# Side-chain swaps in an antibody Fv against a cupin protein

The target was a cupin domain-containing protein from Phycisphaerae: MGTPLLDGTRPELVELLATCPIVAGATVSRALLNTPDGRVIVFAMDAGQEMSEHRAPFMASVQVLDGRLSFGVDGKDREMRANDWLIMPPNAPHRLLAIEPTRFVLTLFKRGS

The starting Fv, its heavy (H:) and light (L:) chains each numbered sequentially, was: VH: QVQLQESGPGLVKPSETLSLTCTVSGFSIRYSPWSWIRQPPGKGLEWIGYIQYGKSPHFHSPLKSRVTISVDTSKNQFSLKLSSVTAADTAVYYCAKIVGIWTFGPGTLYYFDYWGQGTLVTVSS VL: DIQMTQSPSSLSASVGDRVTITCRASENIYGLLAWYQQKQGKAPKLLLYAVDFLEDGVPSRFSGSGSGTDYTLTISSLQPEDFATYFCQHYENNVFTFGQGTKLEIK

All structures and binding outcomes here were computational predictions, and none was measured.

## Round 1

The first swaps were H:Gly100 to Tyr and H:Phe104 to Tyr. The glycine had hydrogen-bonded backbone to backbone with target Glu53 and Arg55. The phenylalanine had nestled against target Gly38, Arg39, Phe58, Leu108 and Lys110, its backbone bonding to Asn34.

Predicted affinity fell sharply, and the binder could not be placed reliably. A bulky replacement for glycine may have disturbed the backbone pairing, though neither swap was isolated.

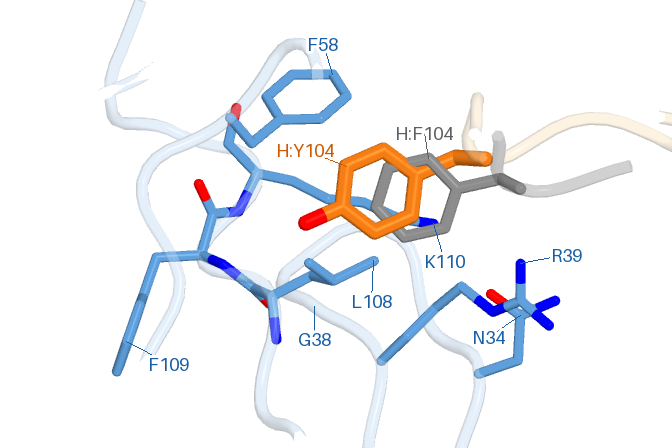
H:Phe104 to Tyr near target Asn34, Arg39 and Phe58, with the old side chain gray, the new one orange and target residues blue. Only one of the repeated predictions is pictured each time, with dashes for its possible hydrogen bonds; the description keeps to bonds found in a majority of the models.

## Round 2

H:Phe104 to Tyr was tried again, now with L:Tyr49 to Arg, at a framework position that had hydrogen-bonded to target Asn91.

The pair came out behind the start in the prediction, without a trustworthy pose. Burying a hydroxyl at H:104 or losing the light-chain tyrosine could each have been costly.

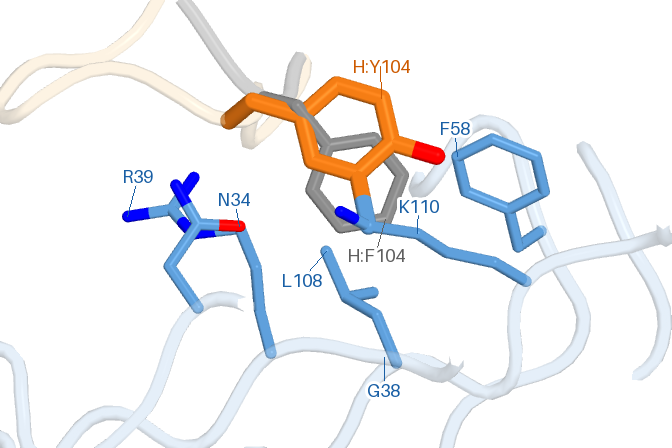
H:Phe104 to Tyr among target Phe58, Leu108 and Lys110.

## Round 3

This round combined H:Phe27 to Tyr, H:Tyr31 to Met and H:Tyr110 to Gly. The old rings had rested against target Glu53, Arg95 and His54, respectively, and H:Tyr31 had also paired its backbone with that of Glu53.

The predicted effect was negative. The pose was uncertain, so lost aromatic packing was only a possible explanation.

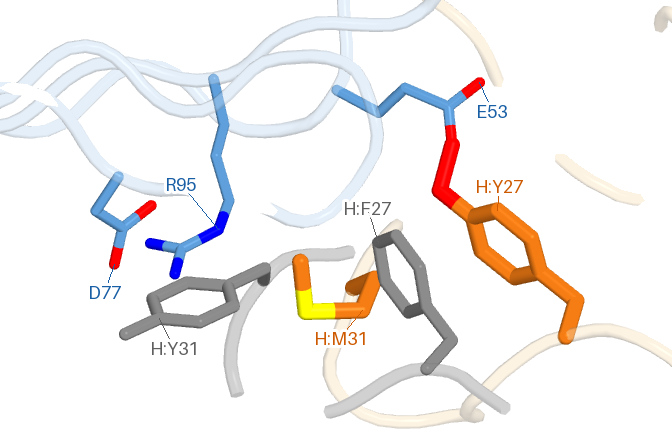
H:Tyr31 to Met and H:Phe27 to Tyr, with target Glu53, Asp77 and Arg95.

## Round 4

H:Tyr31 to Met and H:Gly100 to Arg changed two residues that had bonded to the backbone of target Glu53.

This variant was expected to be a much weaker binder and had no dependable pose. Glycine allows close approach and unusual backbone angles, which arginine may have prevented.

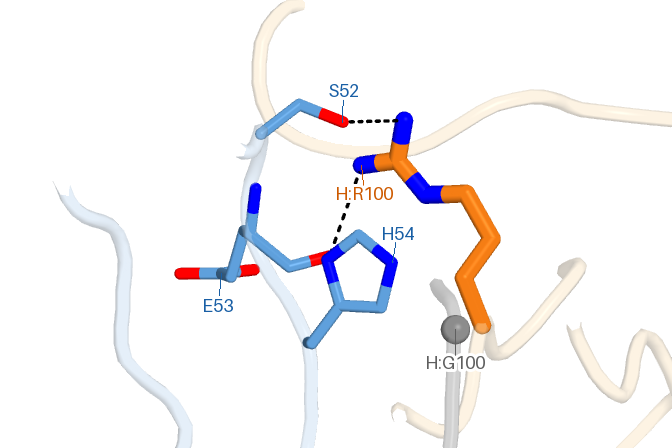
H:Gly100 to Arg beside target Ser52, Glu53 and His54.

## Round 5

H:Trp102 to Ile was the only swap. The tryptophan had lain against target Phe43, Met51, His54, Ala56 and Leu106, hydrogen-bonded to His94 and paired backbones with Arg55.

The change was computed to be strongly unfavorable, leaving the pose unresolved. Isoleucine, though hydrophobic, was probably too small for this pocket, and its side chain could not donate a hydrogen bond.

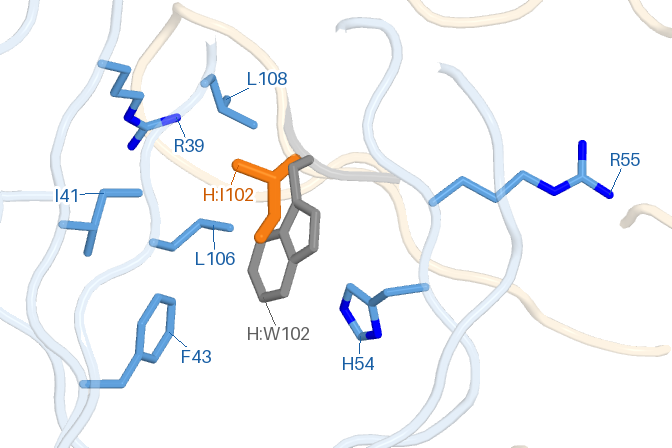
H:Trp102 to Ile amid target Phe43, His54 and Leu106.

## Round 6

The swaps were H:Gln52 to Tyr, H:Val99 to Ile and H:Gly105 to Ser. The glutamine had grazed target Ser52 and the glycine target Arg39, while the valine had sat against target Glu53 and His54.

Predicted affinity rose, making this the running best. H:Tyr52 leaned on target Ser52 and hydrogen-bonded to its backbone and to Glu50. H:Ile99 additionally reached target Arg55, the H:Ser105 backbone bonded to target Arg39, and L:Tyr49 met target Pro57. Any of these additions might have helped.

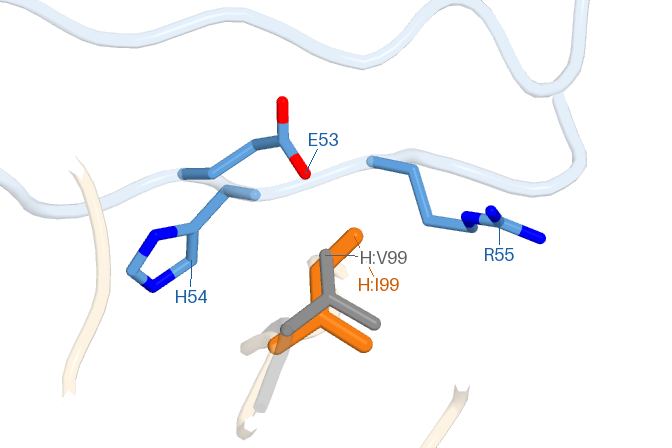
H:Val99 to Ile alongside target Glu53, His54 and Arg55.

## Round 7

Next came H:Ser32 to Arg, H:Tyr110 to Thr and L:Phe53 to Pro. The serine had brushed target Ser52 and Glu53, the tyrosine had covered target His54, and the phenylalanine target Pro57 and Phe58.

The variant came out far behind the running best in the prediction, with no reliable placement. Crowding by arginine or the loss of either ring could have been responsible.

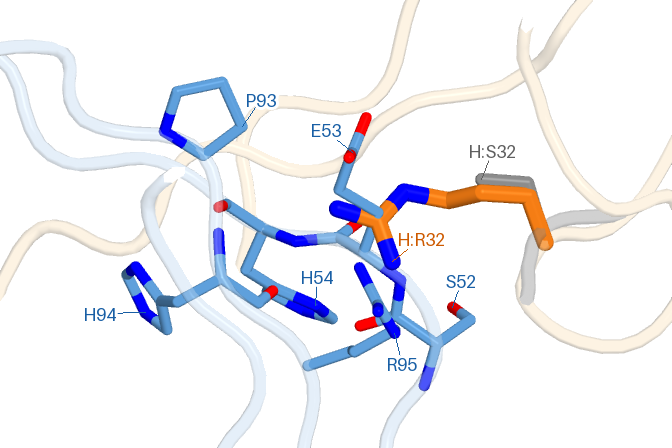
H:Ser32 to Arg, laid onto the earlier design's pose near target Ser52, Glu53 and His94.

## Round 8

H:Ser32 to Ala accompanied H:Thr108 to Ser. Both old residues had made only glancing contact, the serine with target Ser52 and Glu53, the threonine with target His54.

The result was expected to be a stronger binder and became the running best. H:Ala32 just skimmed target Ser52, and H:Ser108 had no lasting contact, so the contacts did not explain the gain.

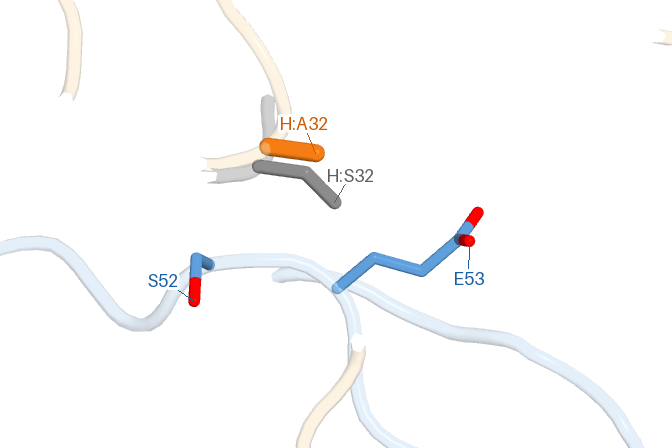
H:Ser32 to Ala next to target Ser52 and Glu53.

## Round 9

A single swap, H:Tyr111 to Ile, replaced a residue that had hydrogen-bonded to target Arg55.

Predicted affinity rose substantially, and the swap was carried forward. Isoleucine hardly reached target Arg55, which now bonded to L:Tyr49. The bond from H:Tyr52 to the target Ser52 backbone registered again, while that from H:Ser105 to target Arg39 disappeared. Removing the tyrosine may have let Arg55 settle more comfortably against the light chain.

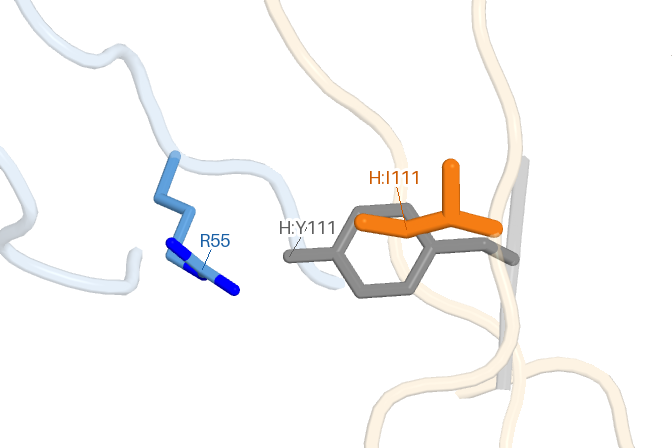
H:Tyr111 to Ile with target Arg55.

## Round 10

H:Phe27 to Trp, H:Phe104 to Trp and H:Tyr110 to Arg replaced rings that had touched target Glu53, the Phe58 patch and His54, respectively.

The predicted effect was strongly negative. Both tryptophans kept the old contacts, and H:Trp104 even added hydrogen bonds to target Asn34 and Thr35. However, H:Arg110 left target His54, H:Arg30 lost its salt bridge to target Glu50, and H:Tyr31 and H:Tyr52 lost their bonds to the target backbone. These losses apparently outweighed the local gains.

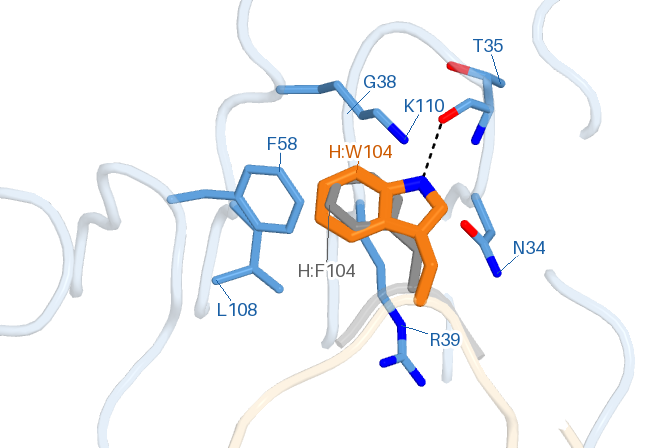
H:Phe104 to Trp near target Asn34, Thr35 and Phe58.

## Round 11

H:Tyr31 to Phe removed the hydroxyl from a residue that had rested on target Arg95 and paired backbones with Glu53.

Predicted affinity was essentially unchanged, and the running best kept tyrosine. Phenylalanine preserved both contacts, suggesting that the hydroxyl contributed little.

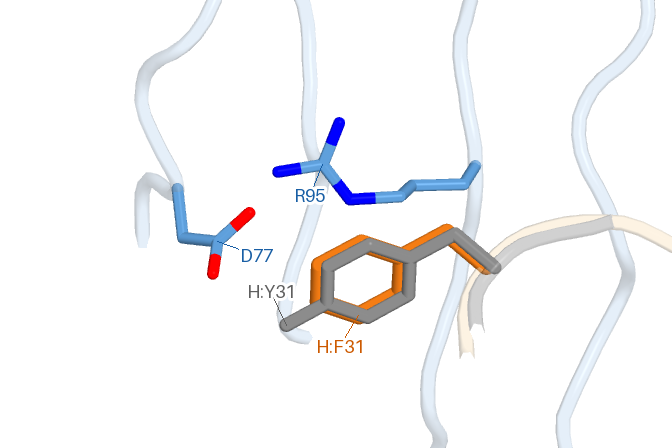
H:Tyr31 to Phe beside target Asp77 and Arg95.

## Round 12

This round joined H:Tyr31 to Trp, H:Thr103 to Ile and H:Phe104 to Lys. The tyrosine had lain on target Arg95, the threonine's backbone had bonded to target Arg39, and the phenylalanine had covered target Phe58 and Leu108.

The combination was computed to be highly unfavorable. H:Trp31 added contact with target Glu50, and H:Ile103 traded its bond for contact with target Pro57. H:Lys104 made only a backbone bond to target Arg39, while H:Trp102 lost target Ala56 and His94 and H:Tyr52 lost its bond to target Ser52. Lysine probably suited this hydrophobic, positively bordered patch poorly.

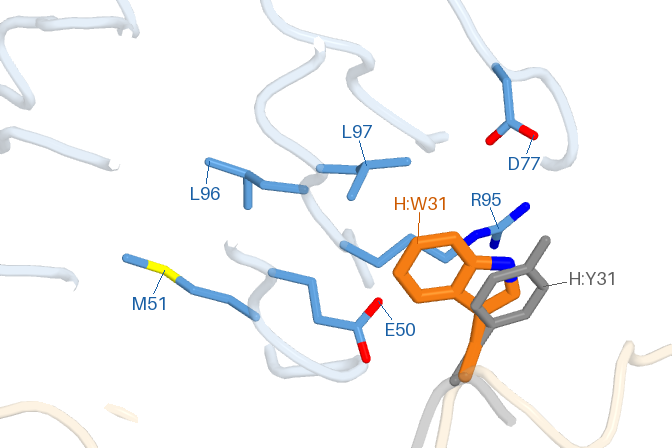
H:Tyr31 to Trp with target Glu50, Asp77 and Arg95.

## Round 13

H:Ser105 to Val altered a residue that by now only grazed target Arg39.

Predicted affinity fell. Valine made the same faint contact, so the contacts offered no explanation; its branched side chain may have strained the loop.

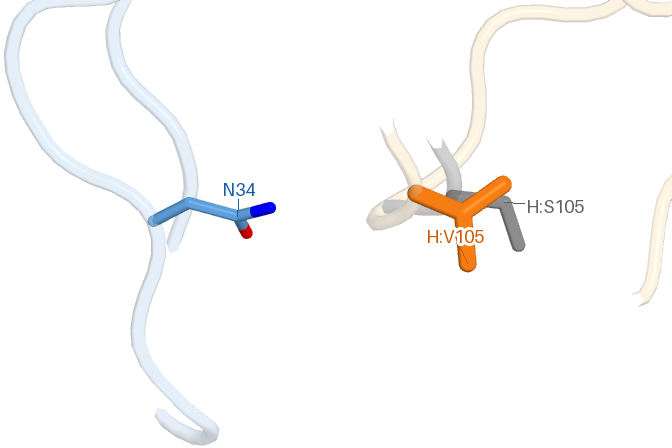
H:Ser105 to Val near target Asn34.

## Round 14

H:Ile99 to Val restored the starting residue where isoleucine had touched target Glu53, His54 and Arg55.

The two came out about level in the prediction, and isoleucine stayed. Valine gave up only the Arg55 contact, hinting that the gain in round 6 owed more to the other swaps.

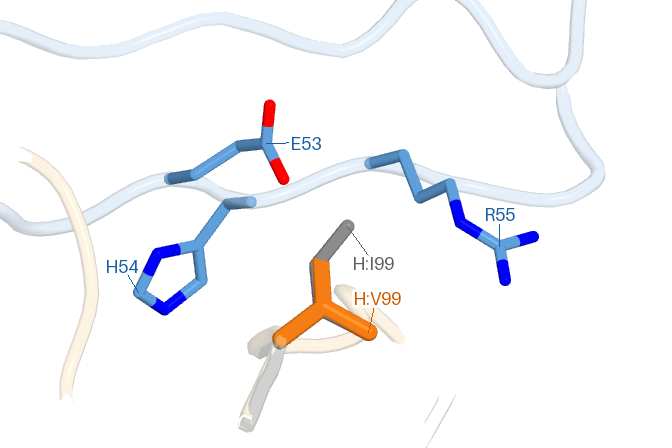
H:Ile99 to Val against target Glu53, His54 and Arg55.

## Round 15

The swaps were H:Arg30 to Tyr, H:Tyr52 to Val and H:Phe104 to Pro. The arginine had formed a salt bridge with target Glu50, the tyrosine had bonded to target Glu50 and Ser52, and the phenylalanine had filled the target's Phe58 patch.

A far weaker binder was expected. H:Tyr30 and H:Val52 made no consistent contact, and H:Pro104 retained only target Asn34 and Phe58. Although H:Ser105 regained its bond to target Arg39, that seemingly could not offset losses at both sites.

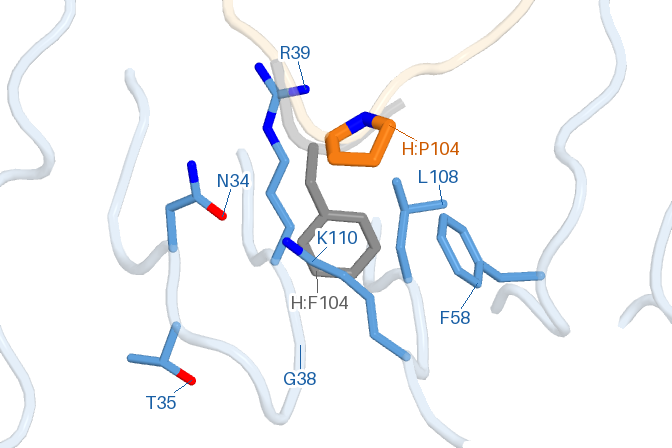
H:Phe104 to Pro among target Asn34, Phe58 and Leu108.

## Round 16

H:Lys97 to Arg was paired with H:Phe104 to Gln. The lysine had made a salt bridge with target Glu53, and the ring had lain against target Phe58, Leu108 and their neighbors.

The predicted effect was negative. H:Arg97 scarcely reached target Glu53, and H:Gln104 bonded to target Asn34 and Thr35 without the ring's packing. H:Ser105 recovered its bond to target Arg39, and H:Asp113 no longer sat near the like-charged target Glu53, but the lost bridge and packing probably mattered more.

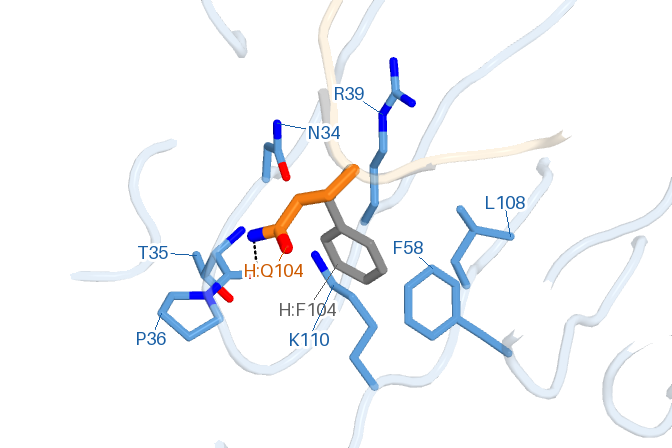
H:Phe104 to Gln beside target Asn34, Thr35 and Phe58.

## Round 17

H:Tyr31 to Ala, H:Lys97 to Glu and H:Gly100 to Asn all changed partners of target Glu53, which lysine had held by charge and the others through the backbone.

Predicted affinity dropped steeply, and no credible pose emerged. Repulsion between glutamates was one plausible cause, alongside the loss of the ring and the glycine.

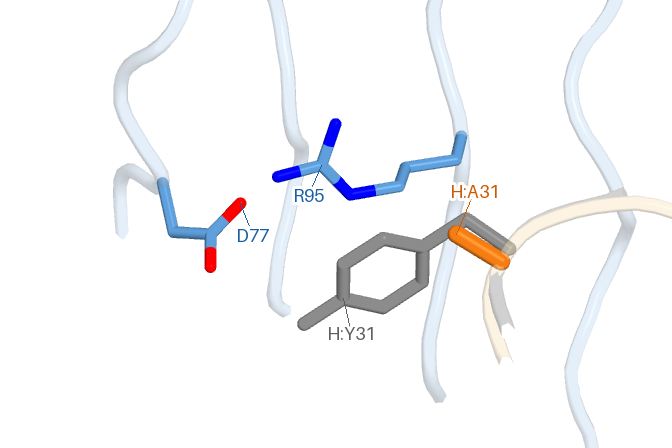
H:Tyr31 to Ala, laid onto the earlier design's pose beside target Asp77 and Arg95.

## What the predictions favored

The overall best was the round 9 design, expected to be a much stronger binder than the start. It carried H:Ala32, H:Tyr52, H:Ile99, H:Ser105, H:Ser108 and H:Ile111: VH: QVQLQESGPGLVKPSETLSLTCTVSGFSIRYAPWSWIRQPPGKGLEWIGYIYYGKSPHFHSPLKSRVTISVDTSKNQFSLKLSSVTAADTAVYYCAKIIGIWTFSPGSLYIFDYWGQGTLVTVSS VL: DIQMTQSPSSLSASVGDRVTITCRASENIYGLLAWYQQKQGKAPKLLLYAVDFLEDGVPSRFSGSGSGTDYTLTISSLQPEDFATYFCQHYENNVFTFGQGTKLEIK

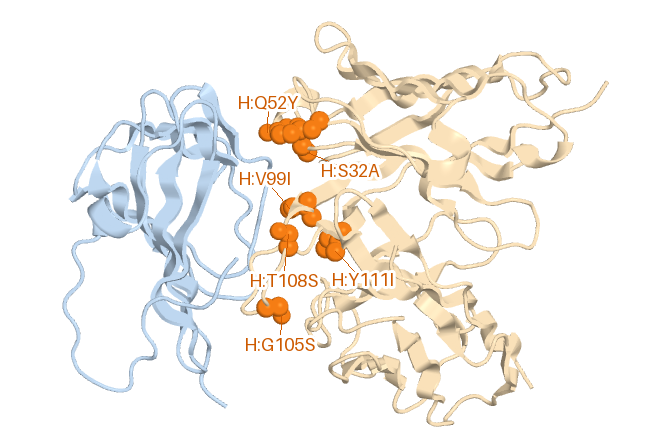
The final complex, with the target pale blue, the binder pale orange and side chains that differ from the start as orange spheres.

The predictions favored an aromatic pair in the third heavy-chain loop: H:Trp102 in the pocket by target Phe43 and His94, and H:Phe104 against target Phe58 and Leu108. Every replacement at H:104 fared worse, though always alongside other swaps.

Along target Glu50 to Arg55, they favored glycine at H:100 for backbone pairing, the positive charges of H:Arg30 and H:Lys97, a hydrogen-bonding tyrosine at H:52, and rings at H:31 and H:110, again judged mostly from combined swaps. L:Tyr49 and L:Glu55 held target Arg55, and L:Phe53 covered target Pro57 and Phe58. Isoleucine in place of tyrosine at H:111 gave the clearest predicted gain, while small residues suited H:32 and H:105. Phenylalanine at H:31 and valine at H:99 were tolerated.

The predictions argued against shrinking H:Trp102, enlarging H:Gly100, reversing the charge at H:97, or giving up established packing and salt bridges for extra hydrogen bonds.